# Designing a minibinder against an Acetobacteraceae aldolase

The target is an aldolase from Acetobacteraceae, possibly a single domain of it, and the binder has 80 residues.

Target sequence: MPTTLQDREQAFEAKFAHDEEVRFLTRARRDKLFAHWAATELRLSEADTNALVKAVIAIPDGPGHEQALLRHVGDRLRGRSAGSEASLAAALGRCMEQAKLLEATADRSGTA

Starting binder: PSARERERLEEELFAEAHRVVVRMIDEGADEDGVDPEQRRELERRADEAAQRLAGLFGSPALRRRFLRNFRILMEVLFSN

Modelled complex:
């Protein structure tokens, strides 16, 4: 049976869906790491750290997600040097790199 | 309403549905002491709520995206 245009479209759709899933997982891991970074800066208890993680995870996926994330954490760090726009952006970037490393490890293990 | 206005309203519903389910998980899990059985029950309840909220979307693509995202968020939230 010849390969059809439908078969190529299904392969592209499957790859796109997988890539989208990986990007979302990586961003969610980034956001959790970012909450932990902020919790450390604020010297939060374990309970308050967990609450911050949950609040950050509650920020919906979609346009403006990163802006809302930075605003939420920035409001908590207002008045601290760590709460400057530059510090927040740098911390989020480090968290993104850490999340990419976590995703690479998970992919190698073969887990979904 | 135009097609773009409907899309915006669906994204707003998507965002609100996300917040509702995460809040329900937060209220069902104390900050300490969530054992594996309680975690599985919370995950089941959250999945059922997410399925009902996803049913409000007219777009099958948004429905699938919402459910996939929520499965992933549950894993991230409880994987320490």
């Amino acid at each position: 049976m010849p390969t059809t245009l439908q078969d190529r479209e299904q392969a592209f759709e499957a790859k796109f869906a997988h890539d989208e899933e990986v990007r979302f997982l990586t961003r969610a891991r980034r956001d959790k790491l970012f909450a932990h970074w902020a919790a450390t800066e604020l010297r939060l208890s374990e309970a308050d750290t967990n609450a911050l993680v949950k609040a950050v995870i509650a920020i919906p996926d979609g346009p403006g997600h990163e802006q809302a994330l930075l605003r939420h954490v920035g409001d908590r760090l207002r008045g601290r040097s760590a709460g400057s726009e530059a510090s927040l952006a740098a911390a989020l970037g480090r968290c993104m790199e850490q999340a990419k490393l976590l995703e690479a490890t998970a992919d190698r293990s073969g887990t979904a | 309403p135009s097609a773009r206005e409907r899309e915006r309203l669906e994204e707003e519903l998507f965002a609100e549905a996300h917040r509702v389910v995460v809040r329900m998980i937060d209220e069902g899990a104390d900050e300490d002491g969530v054992d594996p059985e309680q975690r599985r029950e919370l995950e089941r309840r959250a999945d059922e709520a997410a399925q009902r909220l996803a049913g409000l979307f007219g777009s099958p693509a948004l429905r699938r995206r919402f459910l996939r995202n929520f499965r992933i968020l549950m894993e991230v939230l409880f994987s320490n």

The site on the target includes a helical stretch bearing Glu20, Glu21, Phe24, Leu25, Ala28 and Lys32, another bearing Lys54, Ile57 and Ala58, and a loop containing Pro60 and Asp61. The binder meets it mainly with helices 1 and 3.

All structures and binding outcomes here are computed, not measured. Each trial makes substitutions in the working design, the best binder so far, and is compared with it.

## Trial 1: glutamate 31 to proline

Q: The binder's Glu31 lies in a loop and has no steady target contact. What does proline do there?

A: It is predicted to be neutral and is not kept. Pro31 makes no steady contact either. Some contacts shift elsewhere, including loss of the hydrogen bond from binder Asn69 to target Asp61, without apparent net cost.

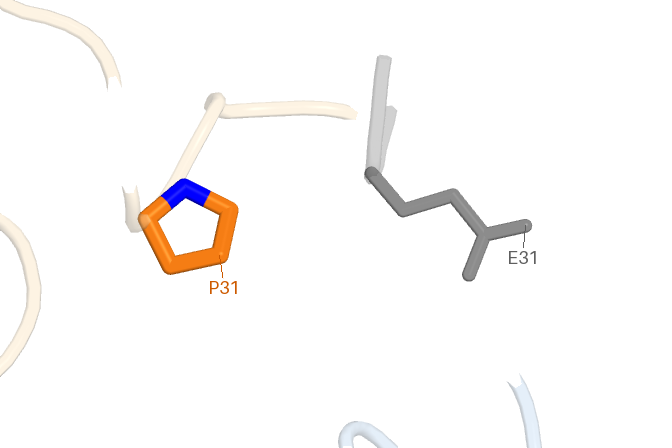
Glutamate 31 to proline, with the old binder laid onto the new pose and no target residue near enough to draw; close-ups show old side chains in gray, new ones in orange and target residues in blue. Here and below, any dashes link polar atoms that lie close in one sampled model; some don't hold up in repeat predictions, and the text doesn't count them.

## Trial 2: aspartate 26 to glutamate, leucine 77 to glutamate

Q: Binder Asp26 in helix 1 and Leu77 in helix 3 both pack against target Lys54, and Asp26 forms a salt bridge with it. What if both become glutamate?

A: Predicted affinity is about the same, so the working design stands. Glu26 rests against Lys54 without the salt bridge, and Glu77 only grazes target Lys32. Neither acid gains a charge pair with these lysines.

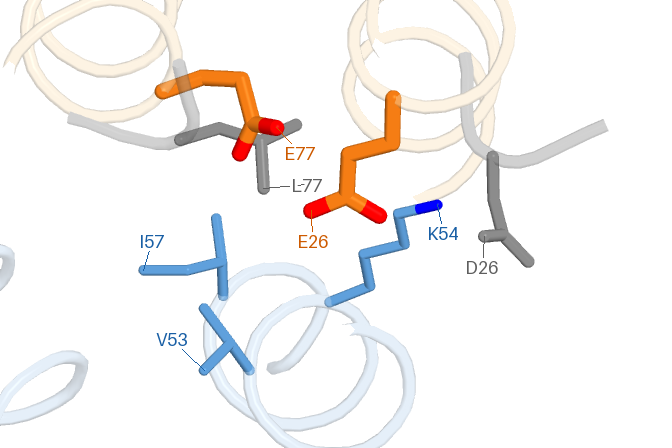
Aspartate 26 and leucine 77 to glutamate, with target Val53, Lys54 and Ile57.

## Trial 3: alanine 15 to aspartate, arginine 71 to isoleucine

Q: Binder Ala15 in helix 1 lies against target Pro60, while Arg71 in helix 3 forms a salt bridge with target Glu21. How do aspartate and isoleucine fare, respectively?

A: The pair is predicted to be deleterious and is dropped. No reliable binding arrangement emerges. An acid near target Pro60 and Asp61 may be unfavorable, and isoleucine cannot form a salt bridge, but the effects cannot be separated.

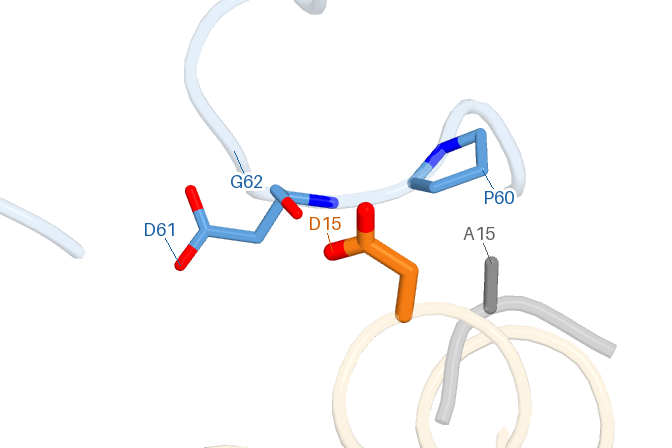
Alanine 15 to aspartate, with target Pro60, Asp61 and Gly62.

## Trial 4: aspartate 26 to glutamate, glutamate 31 to aspartate

Q: Binder Asp26 pairs with target Lys54, and Glu31 has no steady partner. What happens when they exchange side chains?

A: Predicted affinity hardly moves, and neither substitution is kept. Glu26 again packs on Lys54 without a salt bridge, and Asp31 stays out of contact. That salt bridge seems to contribute little.

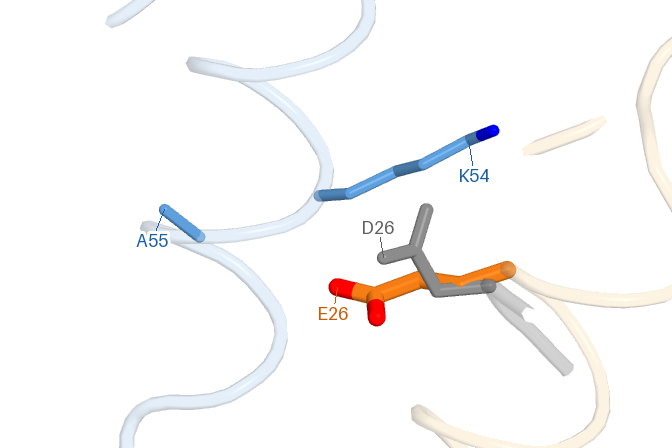
Aspartate 26 to glutamate, with target Lys54 and Ala55.

## Trial 5: leucine 77 to methionine

Q: The binder's Leu77 packs against target Lys54. What does methionine do in its place?

A: Predicted affinity is much higher, and Met77 joins the working design. It packs on target Ile57, while binder Leu73 loses its contact with that residue. The flexible, unbranched side chain probably fits this hydrophobic spot in a way that neither leucine nor glutamate does.

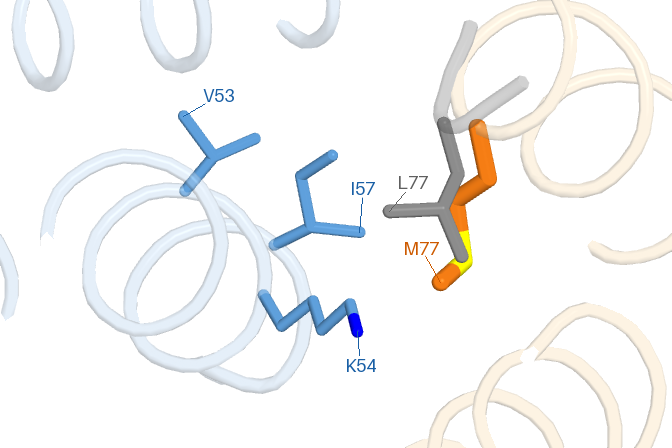
Leucine 77 to methionine, with target Val53, Lys54 and Ile57.

## Trial 6: asparagine 69 to histidine

Q: Binder Asn69 in helix 3 packs on target Phe24 and hydrogen-bonds to Asp61. What is the effect of histidine?

A: It is predicted to be strongly deleterious, so Asn69 stays. The model cannot place the binder with confidence. Histidine can also hydrogen-bond, but its ring may be too bulky between Phe24 and Asp61.

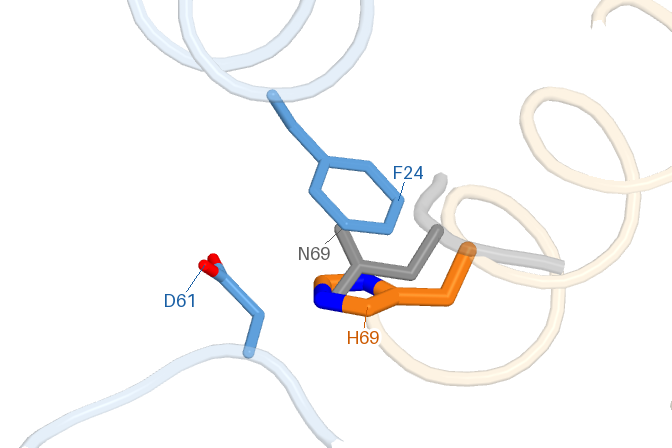
Asparagine 69 to histidine, with target Phe24 and Asp61.

## Trial 7: valine 21 to isoleucine, valine 22 to tryptophan

Q: In binder helix 1, Val21 has no steady target contact and Val22 packs on target Ile57 and Ala58. What follows when both grow?

A: The pair is predicted to be beneficial and is carried forward. Ile21 remains off the interface, while Trp22 keeps valine's partners. Binder Leu73 regains target Ile57, Met77 makes a backbone hydrogen bond to target Lys32, and His18 shifts a hydrogen bond from the backbone of target Ile59 to that of Ala58. Tryptophan may cover the hydrophobic patch more fully, though Ile21 could also contribute.

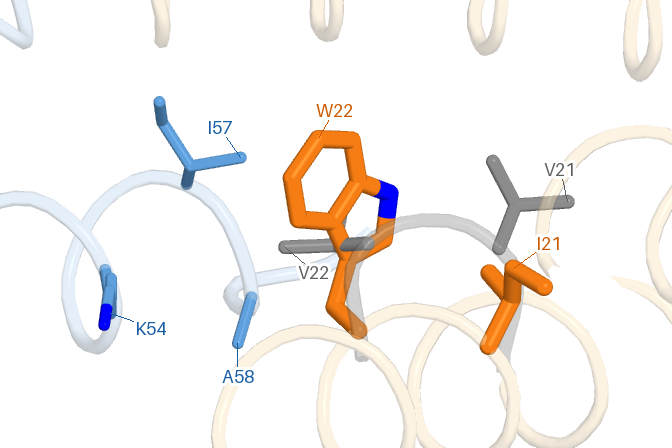
Valine 22 to tryptophan and valine 21 to isoleucine, with target Lys54, Ile57 and Ala58.

## Trial 8: phenylalanine 14 to leucine, isoleucine 72 to valine

Q: Binder Phe14 in helix 1 brushes target Asp61, and Ile72 in helix 3 packs on target Glu21, Phe24 and Leu25. What comes of shrinking both?

A: The result is predicted to be neutral, and neither is adopted. Leu14 has no steady contact, while Val72 keeps isoleucine's partners, suggesting that either branched side chain suits this surface. Binder Arg68 loses its salt bridge to target Glu20 without evident harm.

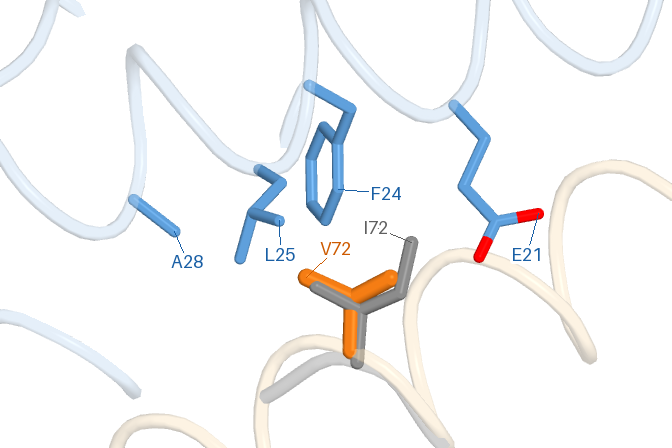
Isoleucine 72 to valine, with target Glu21, Phe24, Leu25 and Ala28.

## Trial 9: histidine 18 to methionine, leucine 73 to isoleucine

Q: Binder His18 in helix 1 hydrogen-bonds to the backbone of target Ile57 and Ala58 and packs on Ala58 and Pro60. Leu73 in helix 3 packs on target Phe24 and Ile57. How do methionine at 18 and isoleucine at 73 compare?

A: Predicted affinity is much lower, and both are discarded. The binder shifts and Met18 has no steady contact, although Ile73 keeps leucine's partners. Losing histidine's hydrogen bonds is a plausible cause, but neither substitution is tested alone.

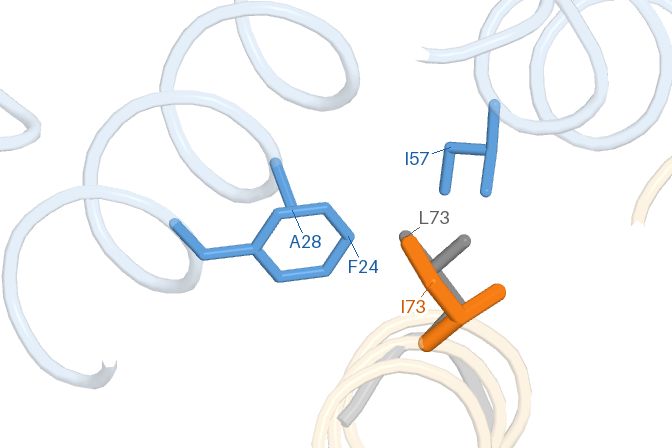
Leucine 73 to isoleucine, with target Phe24, Ala28 and Ile57.

## Trial 10: arginine 19 to valine, arginine 65 to glutamine

Q: Binder Arg19 in helix 1 packs on target Pro60, and Arg65 in helix 3 forms a salt bridge with Asp61. What if they become valine and glutamine?

A: This is predicted to be strongly deleterious, so the arginines remain. Val19 only skims target Ala58, Gln65 has no steady partner, and binder His18 loses its Pro60 contact and Ala58 hydrogen bond. Together, the shorter, uncharged side chains probably loosen the hold on the target loop.

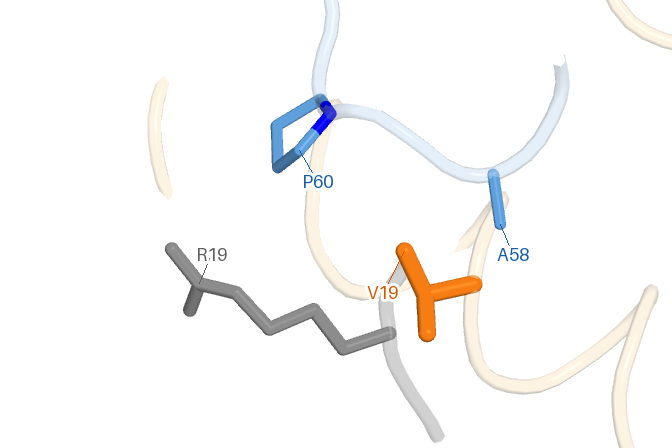
Arginine 19 to valine, with target Ala58 and Pro60.

## Trial 11: glutamate 31 to glycine, phenylalanine 57 to isoleucine

Q: The binder's Glu31 and Phe57 both lie in loops without steady target contacts. What do glycine and isoleucine do at these positions?

A: Predicted affinity is higher, and both enter the working design. Neither new residue makes steady contact, though binder Phe14 now packs on target Asp61. The contacts do not clearly explain the gain, which may arise within the binder's own fold.

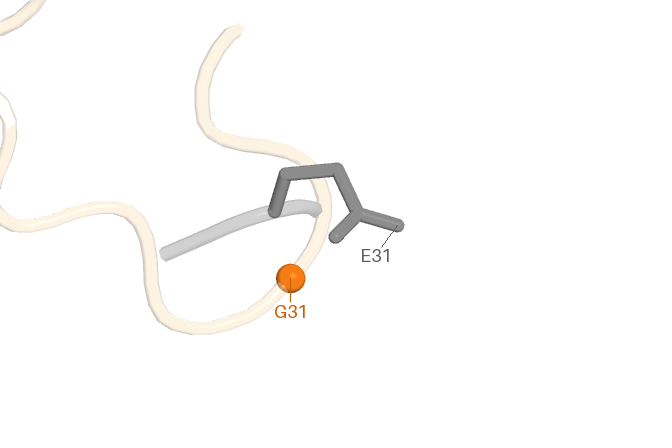
Glutamate 31 to glycine, with no target residue near enough to draw.

## Trial 12: glutamate 11 to leucine

Q: Binder Glu11 in helix 1 has no steady target contact. How does leucine fare?

A: Predicted affinity is far lower, and Glu11 is retained. Leu11 barely reaches target Asp61, while binder Phe14, Arg19 and Asp26 lose their packing on target Asp61, Pro60 and Lys54, respectively. Helix 1 seems to sit less well, though the contacts do not show why.

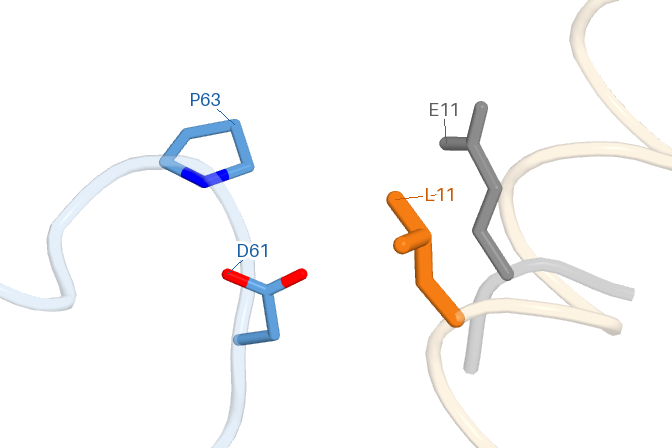
Glutamate 11 to leucine, with the old binder laid onto the new pose, beside target Asp61 and Pro63.

## Trial 13: asparagine 69 to histidine

Q: Binder Asn69 still contacts target Phe24 and Asp61. What does histidine do in the present working design?

A: It is predicted to be strongly deleterious and is rejected. His69 touches Phe24 but makes no hydrogen bond to Asp61, the binder shifts, and helix 1 loses packing. Binder Arg65 and Arg68 gain salt bridges to target Glu20 and Glu21, to no avail. Since trial 1 tolerates losing the same hydrogen bond, the ring's bulk is probably part of the problem.

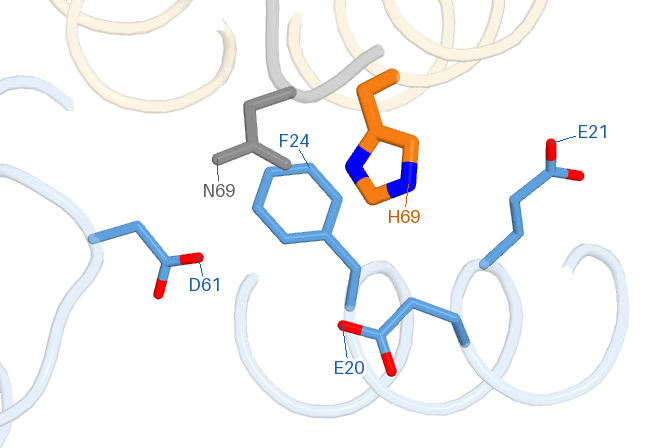
Asparagine 69 to histidine, with target Glu20, Glu21, Phe24 and Asp61.

## Trial 14: aspartate 26 to alanine, asparagine 69 to histidine

Q: Binder Asp26 pairs with target Lys54, and Asn69 spans target Phe24 and Asp61. What do alanine and histidine do together?

A: Predicted affinity is much lower, and neither is kept. Ala26 has no steady contact, His69 retains only Phe24, and binder Phe14, Ala15 and Arg65 lose contacts with the target loop. Given trial 13, histidine alone could account for the drop.

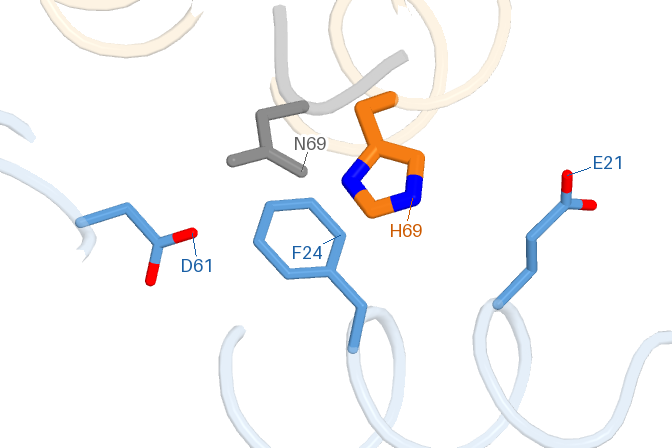
Asparagine 69 to histidine, with target Glu21, Phe24 and Asp61.

## Trial 15: phenylalanine 14 to arginine, asparagine 69 to histidine

Q: Binder Phe14 packs on target Asp61, to which Asn69 hydrogen-bonds. What happens with arginine at 14 and histidine at 69?

A: The combination is predicted to be highly deleterious and is set aside. Arg14 merely grazes Asp61. The binder shifts, with His69 packing on target Phe24 and Glu20 and hydrogen-bonding to the latter. That new bond apparently cannot offset the packing lost along helix 1.

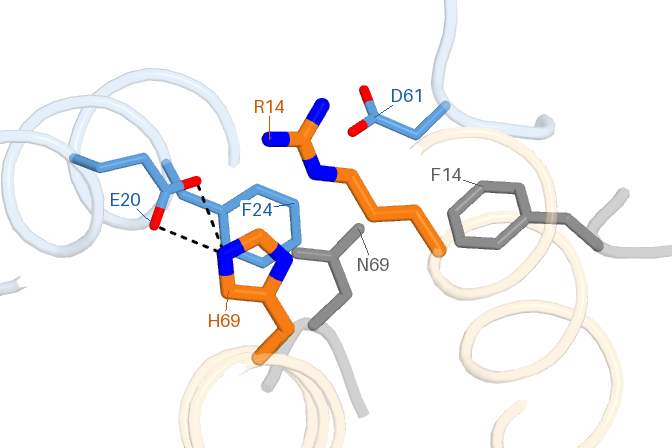
Asparagine 69 to histidine and phenylalanine 14 to arginine, with target Glu20, Phe24 and Asp61.

## Trial 16: histidine 18 to glutamine, asparagine 69 to histidine

Q: Binder His18 hydrogen-bonds to the backbone of target Ile57 and Ala58, and Asn69 to target Asp61. How do glutamine and histidine perform in their places?

A: Predicted affinity is far lower, leaving the working design unchanged. Gln18 makes only glancing contact with target Pro60 and Asp61, and His69 keeps just Phe24. Glutamine does not reproduce the backbone hydrogen bonds, but His69 obscures what that costs.

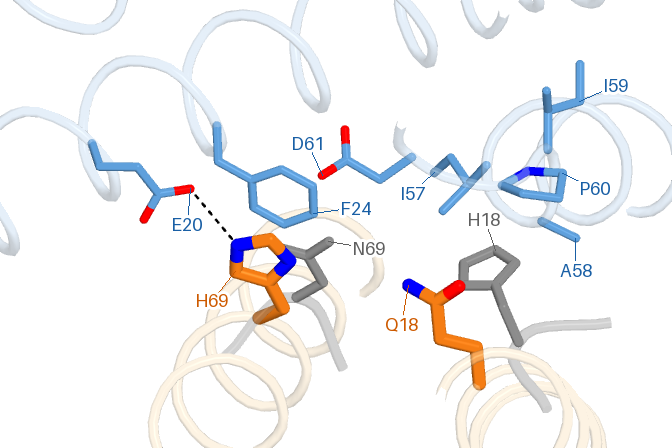
Histidine 18 to glutamine and asparagine 69 to histidine, with target Glu20, Phe24 and Ile57 through Asp61.

## Trial 17: glutamate 10 to aspartate, aspartate 26 to alanine

Q: In binder helix 1, Glu10 has no steady target contact and Asp26 forms a salt bridge with target Lys54. What follows from shortening both?

A: The pair is predicted to be neutral and is not adopted. Asp10 stays out of contact, while Ala26 still packs on Lys54. The salt bridge again looks dispensable, which points to His69 as the main liability in trial 14.

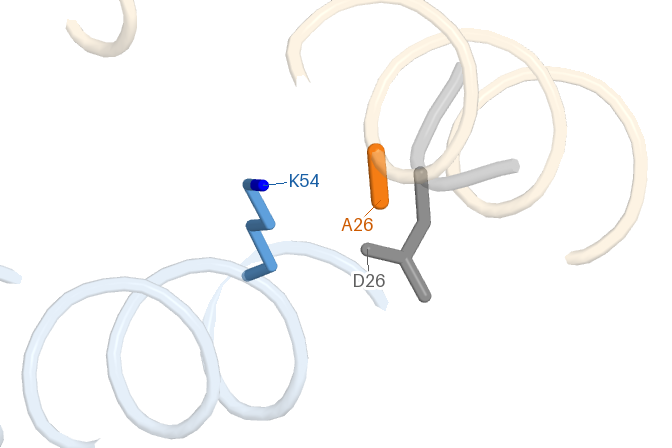
Aspartate 26 to alanine, with target Lys54.

## The final design

The best design comes from trial 11 and carries Ile21, Trp22, Gly31, Ile57 and Met77 in the binder. Its predicted affinity is much higher than the starting binder's, and its interface is modelled with confidence.

Final binder: PSARERERLEEELFAEAHRVIWRMIDEGADGDGVDPEQRRELERRADEAAQRLAGLIGSPALRRRFLRNFRILMEVMFSN

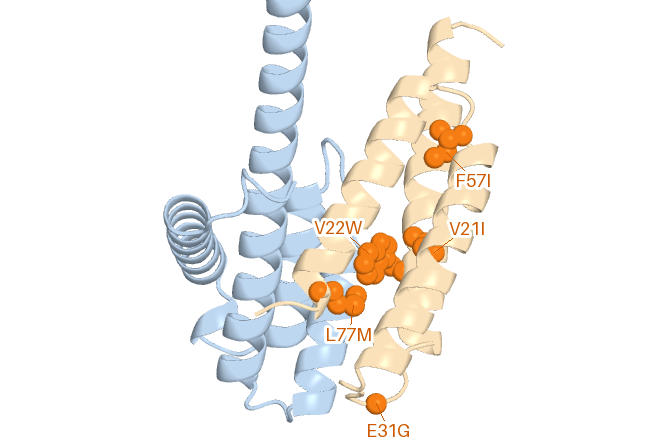
The whole final complex, with the target in pale blue, the binder in pale orange and side chains that differ from the start as orange spheres.

## What this target wants from a binder

The predictions favor hydrophobic packing around target Ile57, Ala58 and Phe24. Methionine at binder position 77 gives the clearest gain. It is joined by Trp22 (introduced together with Ile21), Leu73, and isoleucine or valine at 72.

Around the target's Pro60 and Asp61 loop, they favor a compact hydrogen-bonding asparagine at binder position 69. They also favor keeping His18 for its bonds to the target backbone, a small Ala15, and Arg19 and Arg65, although these are tested only in paired substitutions. The salt bridges to target Lys54 and Glu20 appear less important.

The predictions argue against histidine at binder position 69, leucine at 11, and the pairing of Asp15 with Ile71. Positions without steady target contacts deserve care too, as both Glu11 and the Gly31 and Ile57 pair in the binder's loops affect predicted affinity.